The target is a bacterial aspartate transaminase, an enzyme that transfers amino groups between amino acids and keto acids. The sequence used here may represent just one domain of it.

Target sequence: MPEGAFYVYPNIAGLLGQTSPNGKTIETDDDFVSYLLESQGVATVQGSAFGLSPHFRISYATGTDVLEDAMERITKACAALS

The binder is a 117-residue nanobody, numbered sequentially along its chain rather than by an antibody scheme.

Starting nanobody: EVQLVESGGGLVQPGGSLRLSCAASGGDLSKLGMGWFRQAPGKEREFVAAIFKGGAITAYADSVKGRFTISADNSKNTAYLQMNSLKPEDTAVYYCAKLSGSRGGDWGQGTLVTVSS

Predicted starting complex, target first:
């Protein structure tokens, strides 16, 4: 598919060990990707799938609208971790 | 309402370094996501770097990865963008913005970075 020509790879090392509102601890990028999908409905790709743990991948098009929306949802998801 | 104000731009030679500041007021920077964006003359605004939850998550555009570092000093309610190994293509007006709905070009004045010999 020609859409999603750009990627950004957030590093989540600094949040490992934090706990979601459901009591689950985020120990891997897989855990965070699942948490982000469950809490904010944002589908991303875990870093373990492309050999870059502990990161995840956001794809976006030339404009920044998709990236800005994803980052807003990430902000909300992270605010809920303890 | 949280307000973000950029500073620290200037003229620097290729290969040089510069640190931009993004001071937050009216709220706690550690509880929000913020990003640096830049716009060169005649180009669309592009993403540079982002920081979430006081530094727990950081992200970079491929063009700056390894050269720029985003960080936060929560005691000063300020985020920083350390720019090393600067190139002429880094020349732009740099903006910091909340990652929660800076819509429609309500960007601040920005801070100009010029990389030129």
């Amino acid at each position: 598919m020609p859409e999603g020509a750009f990627y950004v790879y957030p590093n989540i090392a600094g949040l490992l060990g934090q706990t979601s509102p459901n009591g689950k601890t985020i120990e891997t990028d897989d855990d965070f990707v699942s948490y982000l999908l469950e809490s904010q409905g944002v589908a991303t790709v875990q870093g373990s799938a492309f050999g870059l743990s502990p990161h995840f991948r956001i794809s976006y098009a030339t404009g920044t609208d998709v990236l800005e929306d994803a980052m807003e949802r990430i902000t909300k998801a992270c605010a809920a971790l303890s | 309402e949280v307000q973000l104000v950029e500073s620290g731009g200037g003229l620097v030679q290729p290969g040089g370094s510069l640190r931009l500041s993004c001071a937050a007021s009216g709220g706690d920077l550690s509880k929000l996501g913020m990003g640096w964006f830049r716009q060169a003359p005649g180009k669309e605004r592009e993403f540079v770097a982002a920081i979430f939850k006081g530094g727990a998550i950081t992200a970079y555009a491929d063009s700056v990865k390894g050269r720029f570092t985003i960080s936060a000093d929560n005691s000063k309610n300020t985020a920083y963008l350390q720019m090393n190994s600067l190139k002429p293509e880094d020349t732009a007006v740099y903006y910091c913005a909340k990652l929660s709905g800076s819509r429609g070009g309500d960007w601040g004045q920005g801070t100009l970075v010029t990389v030129s010999s």

The site combines a target helix, running roughly from Thr64 to Ala79, with a neighboring stretch from Val8 to Gln18. The nanobody meets it with its CDR2 and CDR3 loops and part of its framework. All structures and binding outcomes here are predictions drawn from a modeled interface, not measurements. Each variant is built on and compared with the baseline, the best design so far.

## Variant 1: Ile57→Asn

In CDR2, Ile57 packs against the target's Ile12 and Leu15. Changing it to Asn is predicted to impair binding severely, and no reliable binding pose emerges. A polar amide probably suits these greasy neighbors poorly, since it would give up water without finding hydrogen-bond partners.

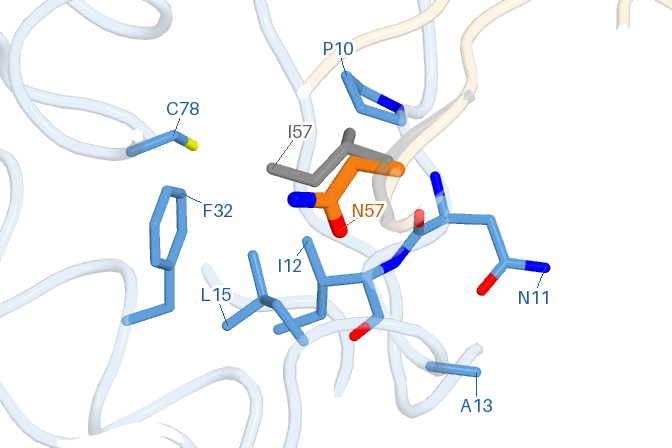
Ile57→Asn is laid onto the baseline pose near target Ile12 and Leu15, with the old side chain gray, the new one orange and target residues blue. The close-ups each come from a single predicted structure, whose polar contacts are dashed; the description keeps to bonds found in a majority of the models.

## Variant 2: Lys31→Tyr, Ile57→Met, Ser102→Ile

Lys31 in CDR1 grazes target Ala79, Ile57 rests on target Ile12 and Leu15, and Ser102 in CDR3 has no lasting contact. With all three replaced, the variant outperforms the starting design in silico and becomes the baseline.

Met57 keeps both partners and adds target Pro10, Phe32 and Phe56. Ile102 packs on target Glu68, while Tyr31 stays peripheral. The broader packing of flexible, nonpolar methionine plausibly helps offset a lost backbone hydrogen bond between binder Leu99 and target Glu72, though no single change can be credited.

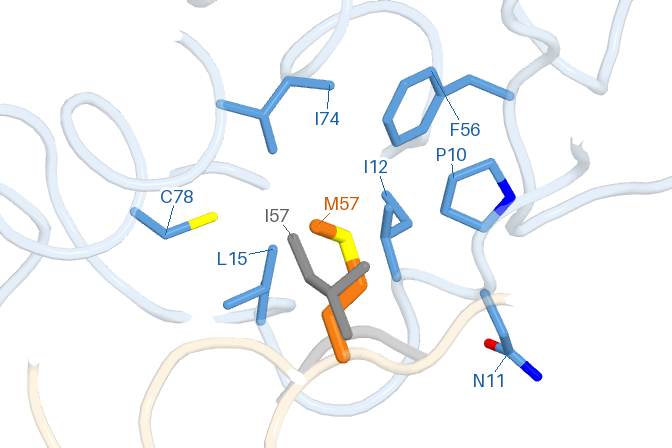
Ile57→Met is shown among target Pro10, Ile12, Leu15 and Phe56.

## Variant 3: Gly33→Ile, Leu99→Lys

Gly33 in CDR1 lightly brushes target Thr75, and Leu99 in CDR3 packs on target Met71. This pair of changes underperforms badly in silico, leaving no trustworthy pose. Isoleucine may crowd the helix, or lysine may bring a charge onto a nonpolar patch, and either could suffice.

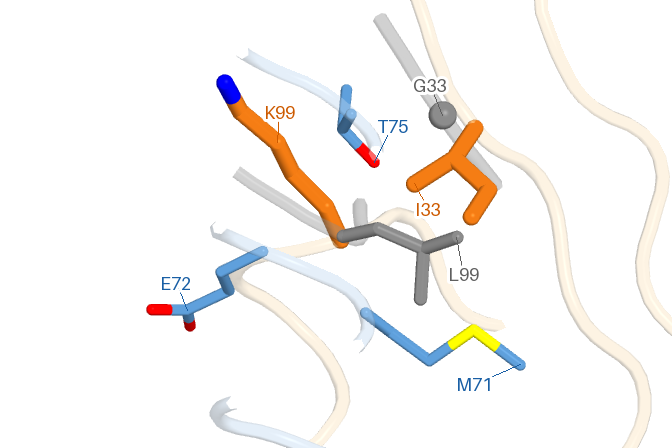
Leu99→Lys and Gly33→Ile appear beside target Met71, Glu72 and Thr75.

## Variant 4: Lys53→Arg, Ser100→Gly

Lys53 in CDR2 hydrogen-bonds to the backbone of target Cys78 and Leu81, while Ser100 in CDR3 skims target Glu72 and Thr75. Together, the changes are predicted to impair binding greatly.

Arg53 keeps the bond to Cys78 but trades Leu81 for target Gln18. Elsewhere, binder Phe37 and Arg103 lose their packing on target Glu68, and binder Gly101 loses its bond to Glu72. Lysine may fit the end of the helix better, or the extra glycine may loosen CDR3.

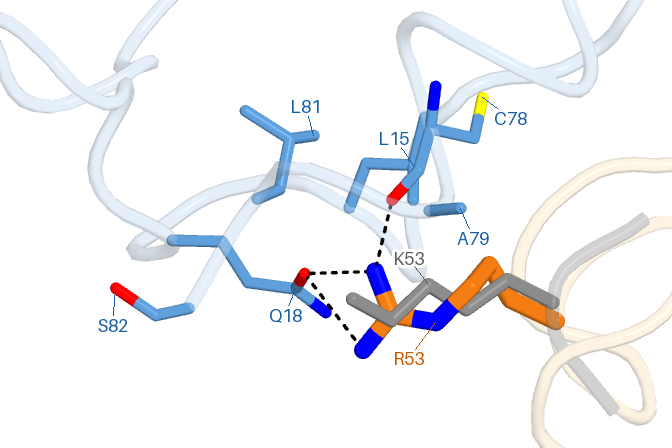
Lys53→Arg is drawn with target Gln18, Cys78 and Leu81.

## Variant 5: Gly33→Arg

Gly33, with its faint contact to target Thr75, now changes alone. Arginine here underperforms the baseline by a wide margin in silico, and the complex cannot be modeled with confidence. There is probably too little room against the helix for such a long, charged side chain.

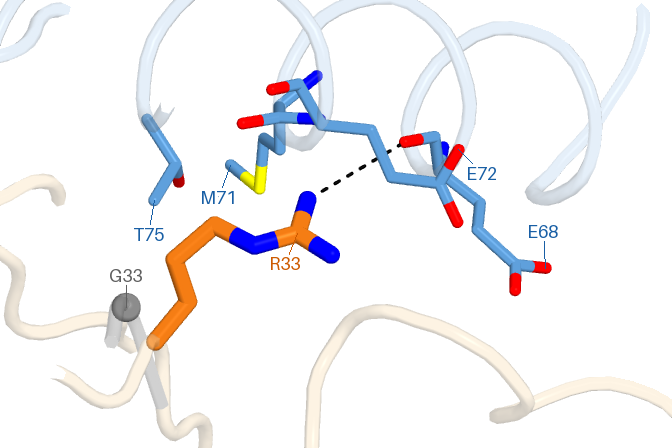
Gly33→Arg is shown near target Met71, Glu72 and Thr75.

## Variant 6: Arg103→Gln

Arg103 in CDR3 hydrogen-bonds to the backbone of target Asp65 and packs along target Glu68 and Asp69. With glutamine, predicted binding is essentially unchanged, so arginine stays. Gln103 reproduces those contacts, suggesting that reach and hydrogen bonding matter more than positive charge, despite the acidic surroundings.

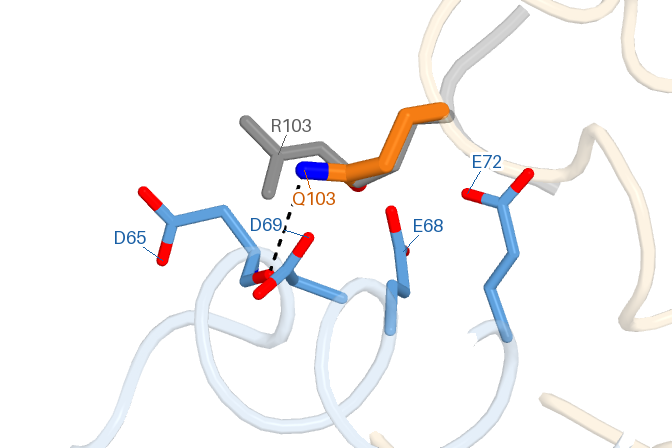
Arg103→Gln is shown alongside target Asp65, Glu68 and Asp69.

## Variant 7: Tyr31→Gly

Tyr31 makes only glancing contact with target Thr75 and Ala79. Removing its side chain leaves the variant level with the baseline in silico, and tyrosine is retained. Gly31 still grazes Ala79, and binder Lys53 gains packing on target Gln18. The ring seems dispensable, so variant 2 probably owed more to its other changes.

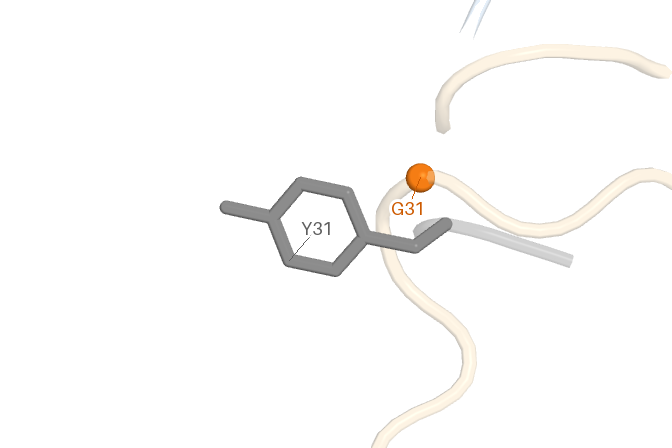
Tyr31→Gly is shown with no target residue close enough to be drawn.

## Variant 8: Gly33→Asn, Thr58→Met, Ile102→Trp

Gly33 sits by target Thr75, Thr58 in CDR2 forms a backbone-to-backbone hydrogen bond with target Asn11, and Ile102 leans on target Glu68. The combination is predicted to impair binding.

Asn33 packs on Thr75, Met58 preserves the backbone bond, and Trp102 spreads over target Leu67, Glu68 and Met71. However, binder Phe37, Ala50 and Phe52 lose contact with Glu68, Met71 and Thr75, respectively. The added bulk may simply displace existing packing.

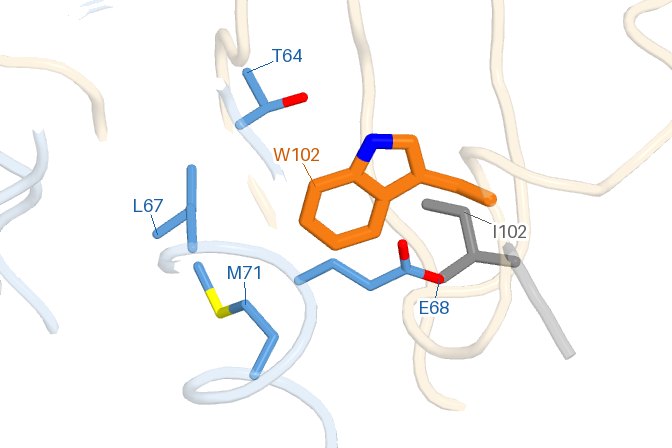
Ile102→Trp is shown near target Leu67, Glu68 and Met71, with the old binder laid onto the new pose.

## Variant 9: Phe52→His

Phe52 in CDR2 lies across target Met71, Ile74 and Thr75. The histidine variant underperforms sharply in silico. His52 hydrogen-bonds to Thr75 but leaves the other two residues, and binder Ala50 and Leu99 also lose Met71. A polar ring is likely a poor match for this largely hydrophobic helix face, even with a new hydrogen bond.

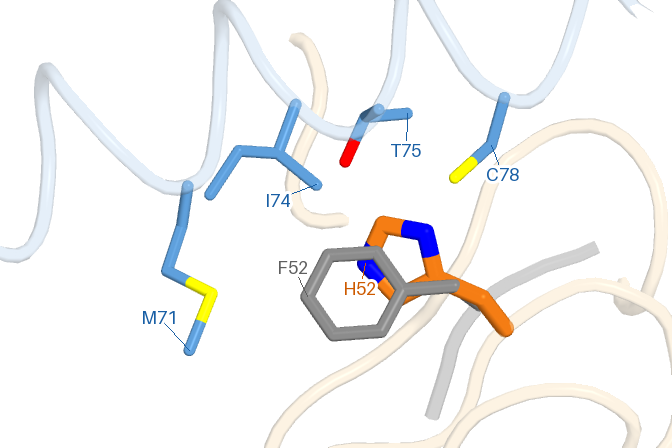
Phe52→His faces target Met71, Ile74 and Thr75.

## Variant 10: Gly33→Thr, Ile102→Phe, Arg103→Tyr

Gly33 borders target Thr75, while Ile102 and Arg103 both pack on target Glu68, and Arg103 also reaches target Asp65 and Asp69. Changing all three is predicted to impair binding.

Thr33 hydrogen-bonds to Thr75, but binder Phe52 loses that residue, and neither new aromatic ring holds a stable contact. Weaker engagement of the acidic patch by CDR3 is a likely cause, perhaps compounded by crowding at position 33.

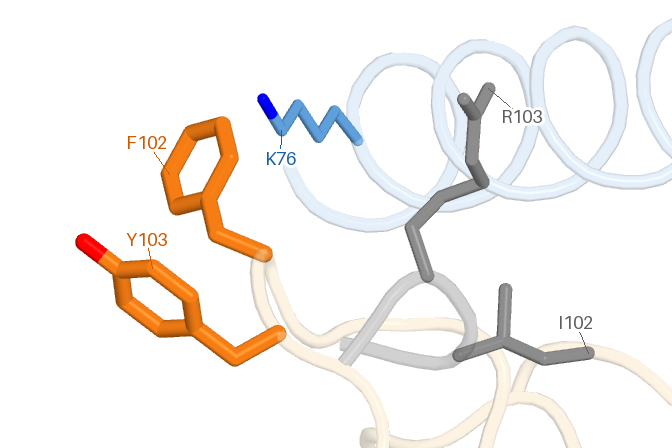
Arg103→Tyr and Ile102→Phe are shown with target Lys76, with the old binder laid onto the new pose.

## Variant 11: Gly101→Arg

Gly101 in CDR3 hydrogen-bonds through its backbone to target Glu72. With arginine here, the variant underperforms in silico. Arg101 only grazes the glutamate and forms no salt bridge, while the backbones of binder Ile102 and Arg103 take over the bonding. The contacts do not clearly explain the decline.

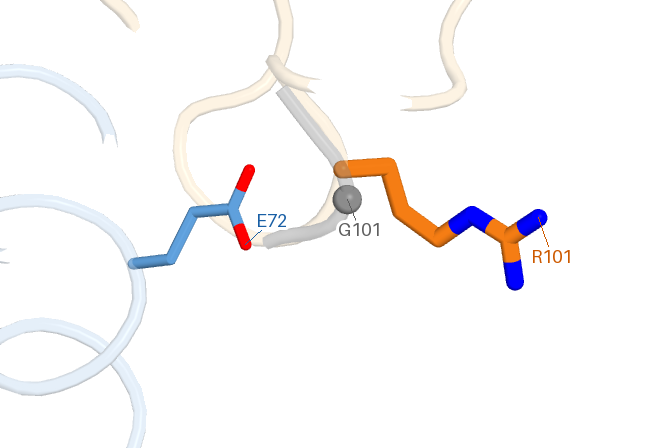
Gly101→Arg is drawn next to target Glu72.

## Variant 12: Phe52→Trp, Ile102→Val

Phe52 covers target Met71, Ile74 and Thr75, and Ile102 touches target Glu68. The variant performs on a par with the baseline in silico and is not adopted.

Trp52 keeps all three partners and adds a hydrogen bond to Thr75. Val102 holds Glu68 and takes over the backbone bond to target Glu72 from binder Gly101. Both changes preserve nonpolar packing, which may explain why they are tolerated together.

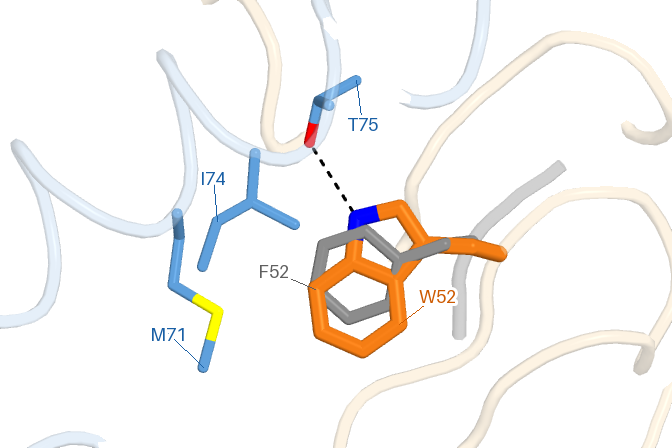
Phe52→Trp lies against target Met71, Ile74 and Thr75.

## Variant 13: Phe52→Tyr

This change adds a hydroxyl to the ring that contacts target Met71, Ile74 and Thr75. It is predicted to impair binding. Tyr52 shifts toward target Cys78 and hydrogen-bonds to the backbone of target Ala79, abandoning Met71 and Ile74, while binder Lys53 loses its bond to target Leu81. Satisfying the hydroxyl may pull the ring out of place and disturb its neighbor.

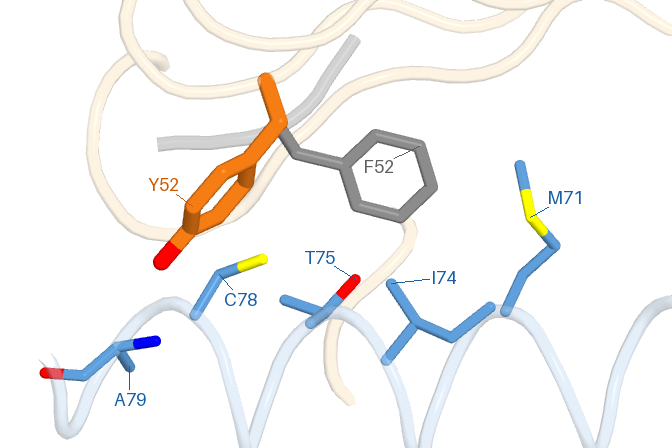
Phe52→Tyr is shown with target Met71, Ile74, Thr75, Cys78 and Ala79.

## Variant 14: Tyr31→Phe, Leu32→Met, Phe52→Trp

Binder Tyr31 and Leu32 both skim target Thr75, while Phe52 packs on it and on target Met71 and Ile74. Predicted binding stays about the same, and so does the baseline.

Neither new CDR1 residue makes lasting contact. Trp52 again keeps its packing and bonds to Thr75, but binder Ala50 and Leu99 lose Met71. The larger ring may cost about as much as it contributes.

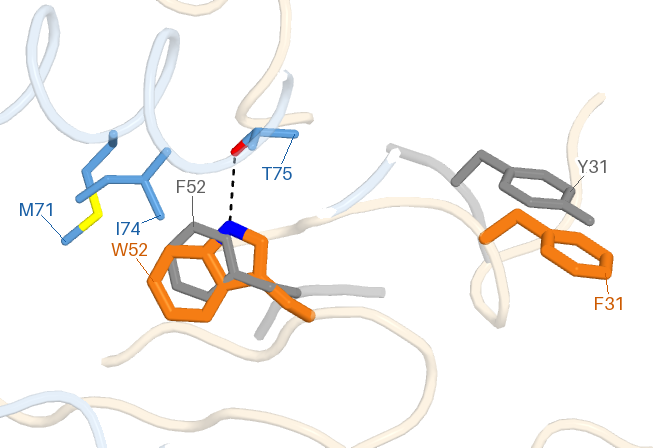
Phe52→Trp and Tyr31→Phe are shown with target Met71, Ile74 and Thr75.

## Variant 15: Phe52→Val, Gly101→Thr

Phe52 spans target Met71, Ile74 and Thr75, and Gly101 supplies a backbone bond to target Glu72. This variant outperforms the baseline in silico, and both changes are carried forward.

Val52 packs on Thr75 and target Cys78, while Thr101 merely brushes Glu72. Binder Met57 now reaches Ile74, and binder Leu99 adds Thr75 while keeping Met71. A small nonpolar side chain may let its neighbors close in without burying a polar group, although the two changes are not tested separately.

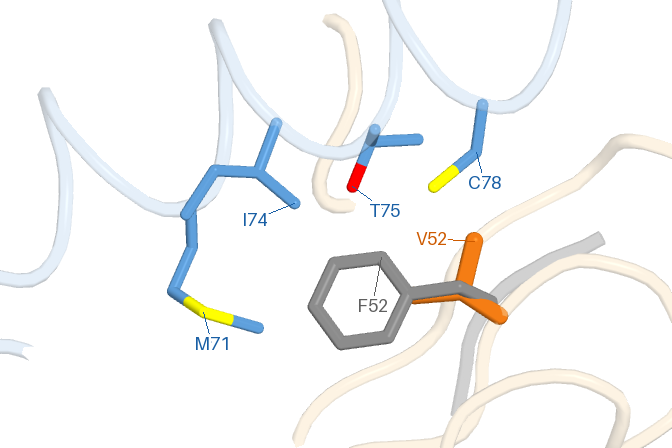
Phe52→Val is drawn with target Met71, Ile74, Thr75 and Cys78.

## Variant 16: Thr101→Met, Arg103→Leu

Thr101 has little contact with target Glu72. In this baseline, Arg103 forms a salt bridge with target Asp69, bonds through its backbone to Glu72 and packs on target Glu68. The two changes are predicted to impair binding drastically, with no dependable pose. Leucine cannot offer the side-chain hydrogen bonds of arginine or glutamine, a plausible cause, though Met101 may share the blame.

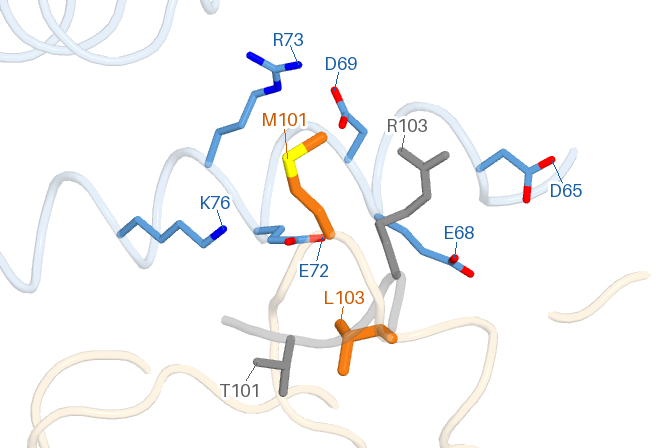
Arg103→Leu and Thr101→Met are laid onto the baseline pose near target Glu68, Asp69 and Glu72.

## Variant 17: Thr58→Tyr

Thr58 engages target Asn11 through a backbone-to-backbone hydrogen bond. Tyrosine is predicted to improve binding, and this variant becomes the baseline. Tyr58 keeps that bond, adds another to Asn11 and packs against it, while binder Glu44 gains a bond to the backbone of target Gly63. The ring probably helps by adding surface around an existing anchor.

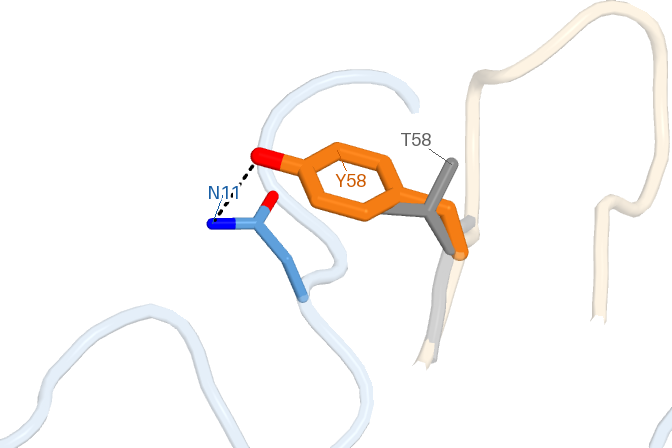
Thr58→Tyr is shown beside target Asn11.

## The resulting design

Variant 17 is the best overall, far outperforming the starting nanobody in silico with a confidently modeled interface. It carries Lys31→Tyr, Phe52→Val, Ile57→Met, Thr58→Tyr, Gly101→Thr and Ser102→Ile.

Final nanobody: EVQLVESGGGLVQPGGSLRLSCAASGGDLSYLGMGWFRQAPGKEREFVAAIVKGGAMYAYADSVKGRFTISADNSKNTAYLQMNSLKPEDTAVYYCAKLSTIRGGDWGQGTLVTVSS

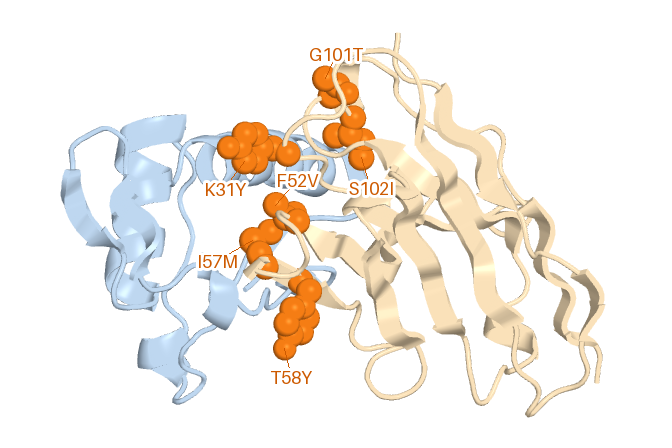
The final complex shows the target in pale blue, the binder in pale orange and the side chains that differ from the start as orange spheres.

## What this target wants

The predictions favor a nonpolar center. Binder Met57 reaches into the patch formed by target Pro10, Ile12, Leu15, Phe56 and Ile74, while binder Val52 and Leu99 cover target Met71, Thr75 and Cys78. Framework Phe47 adds packing on target Val8 and Leu67.

Around that center, they favor hydrogen bonding: binder Tyr58 against target Asn11, Lys53 at the end of the helix, and a long polar residue such as Arg or Gln at position 103 facing the acidic patch. A modest aliphatic residue suits position 102, beside target Glu68, while position 31 is permissive.

The predictions argue against Asn at binder position 57, His or Tyr at 52, and Arg at 101. Glycine is the safest choice at 33, since every variant replacing it underperforms in silico, though only Arg is tested alone. Large aromatics at 102 and aromatic or aliphatic residues at 103 also look risky, on the evidence of combined changes. New contacts appear most useful when they leave the surrounding packing intact.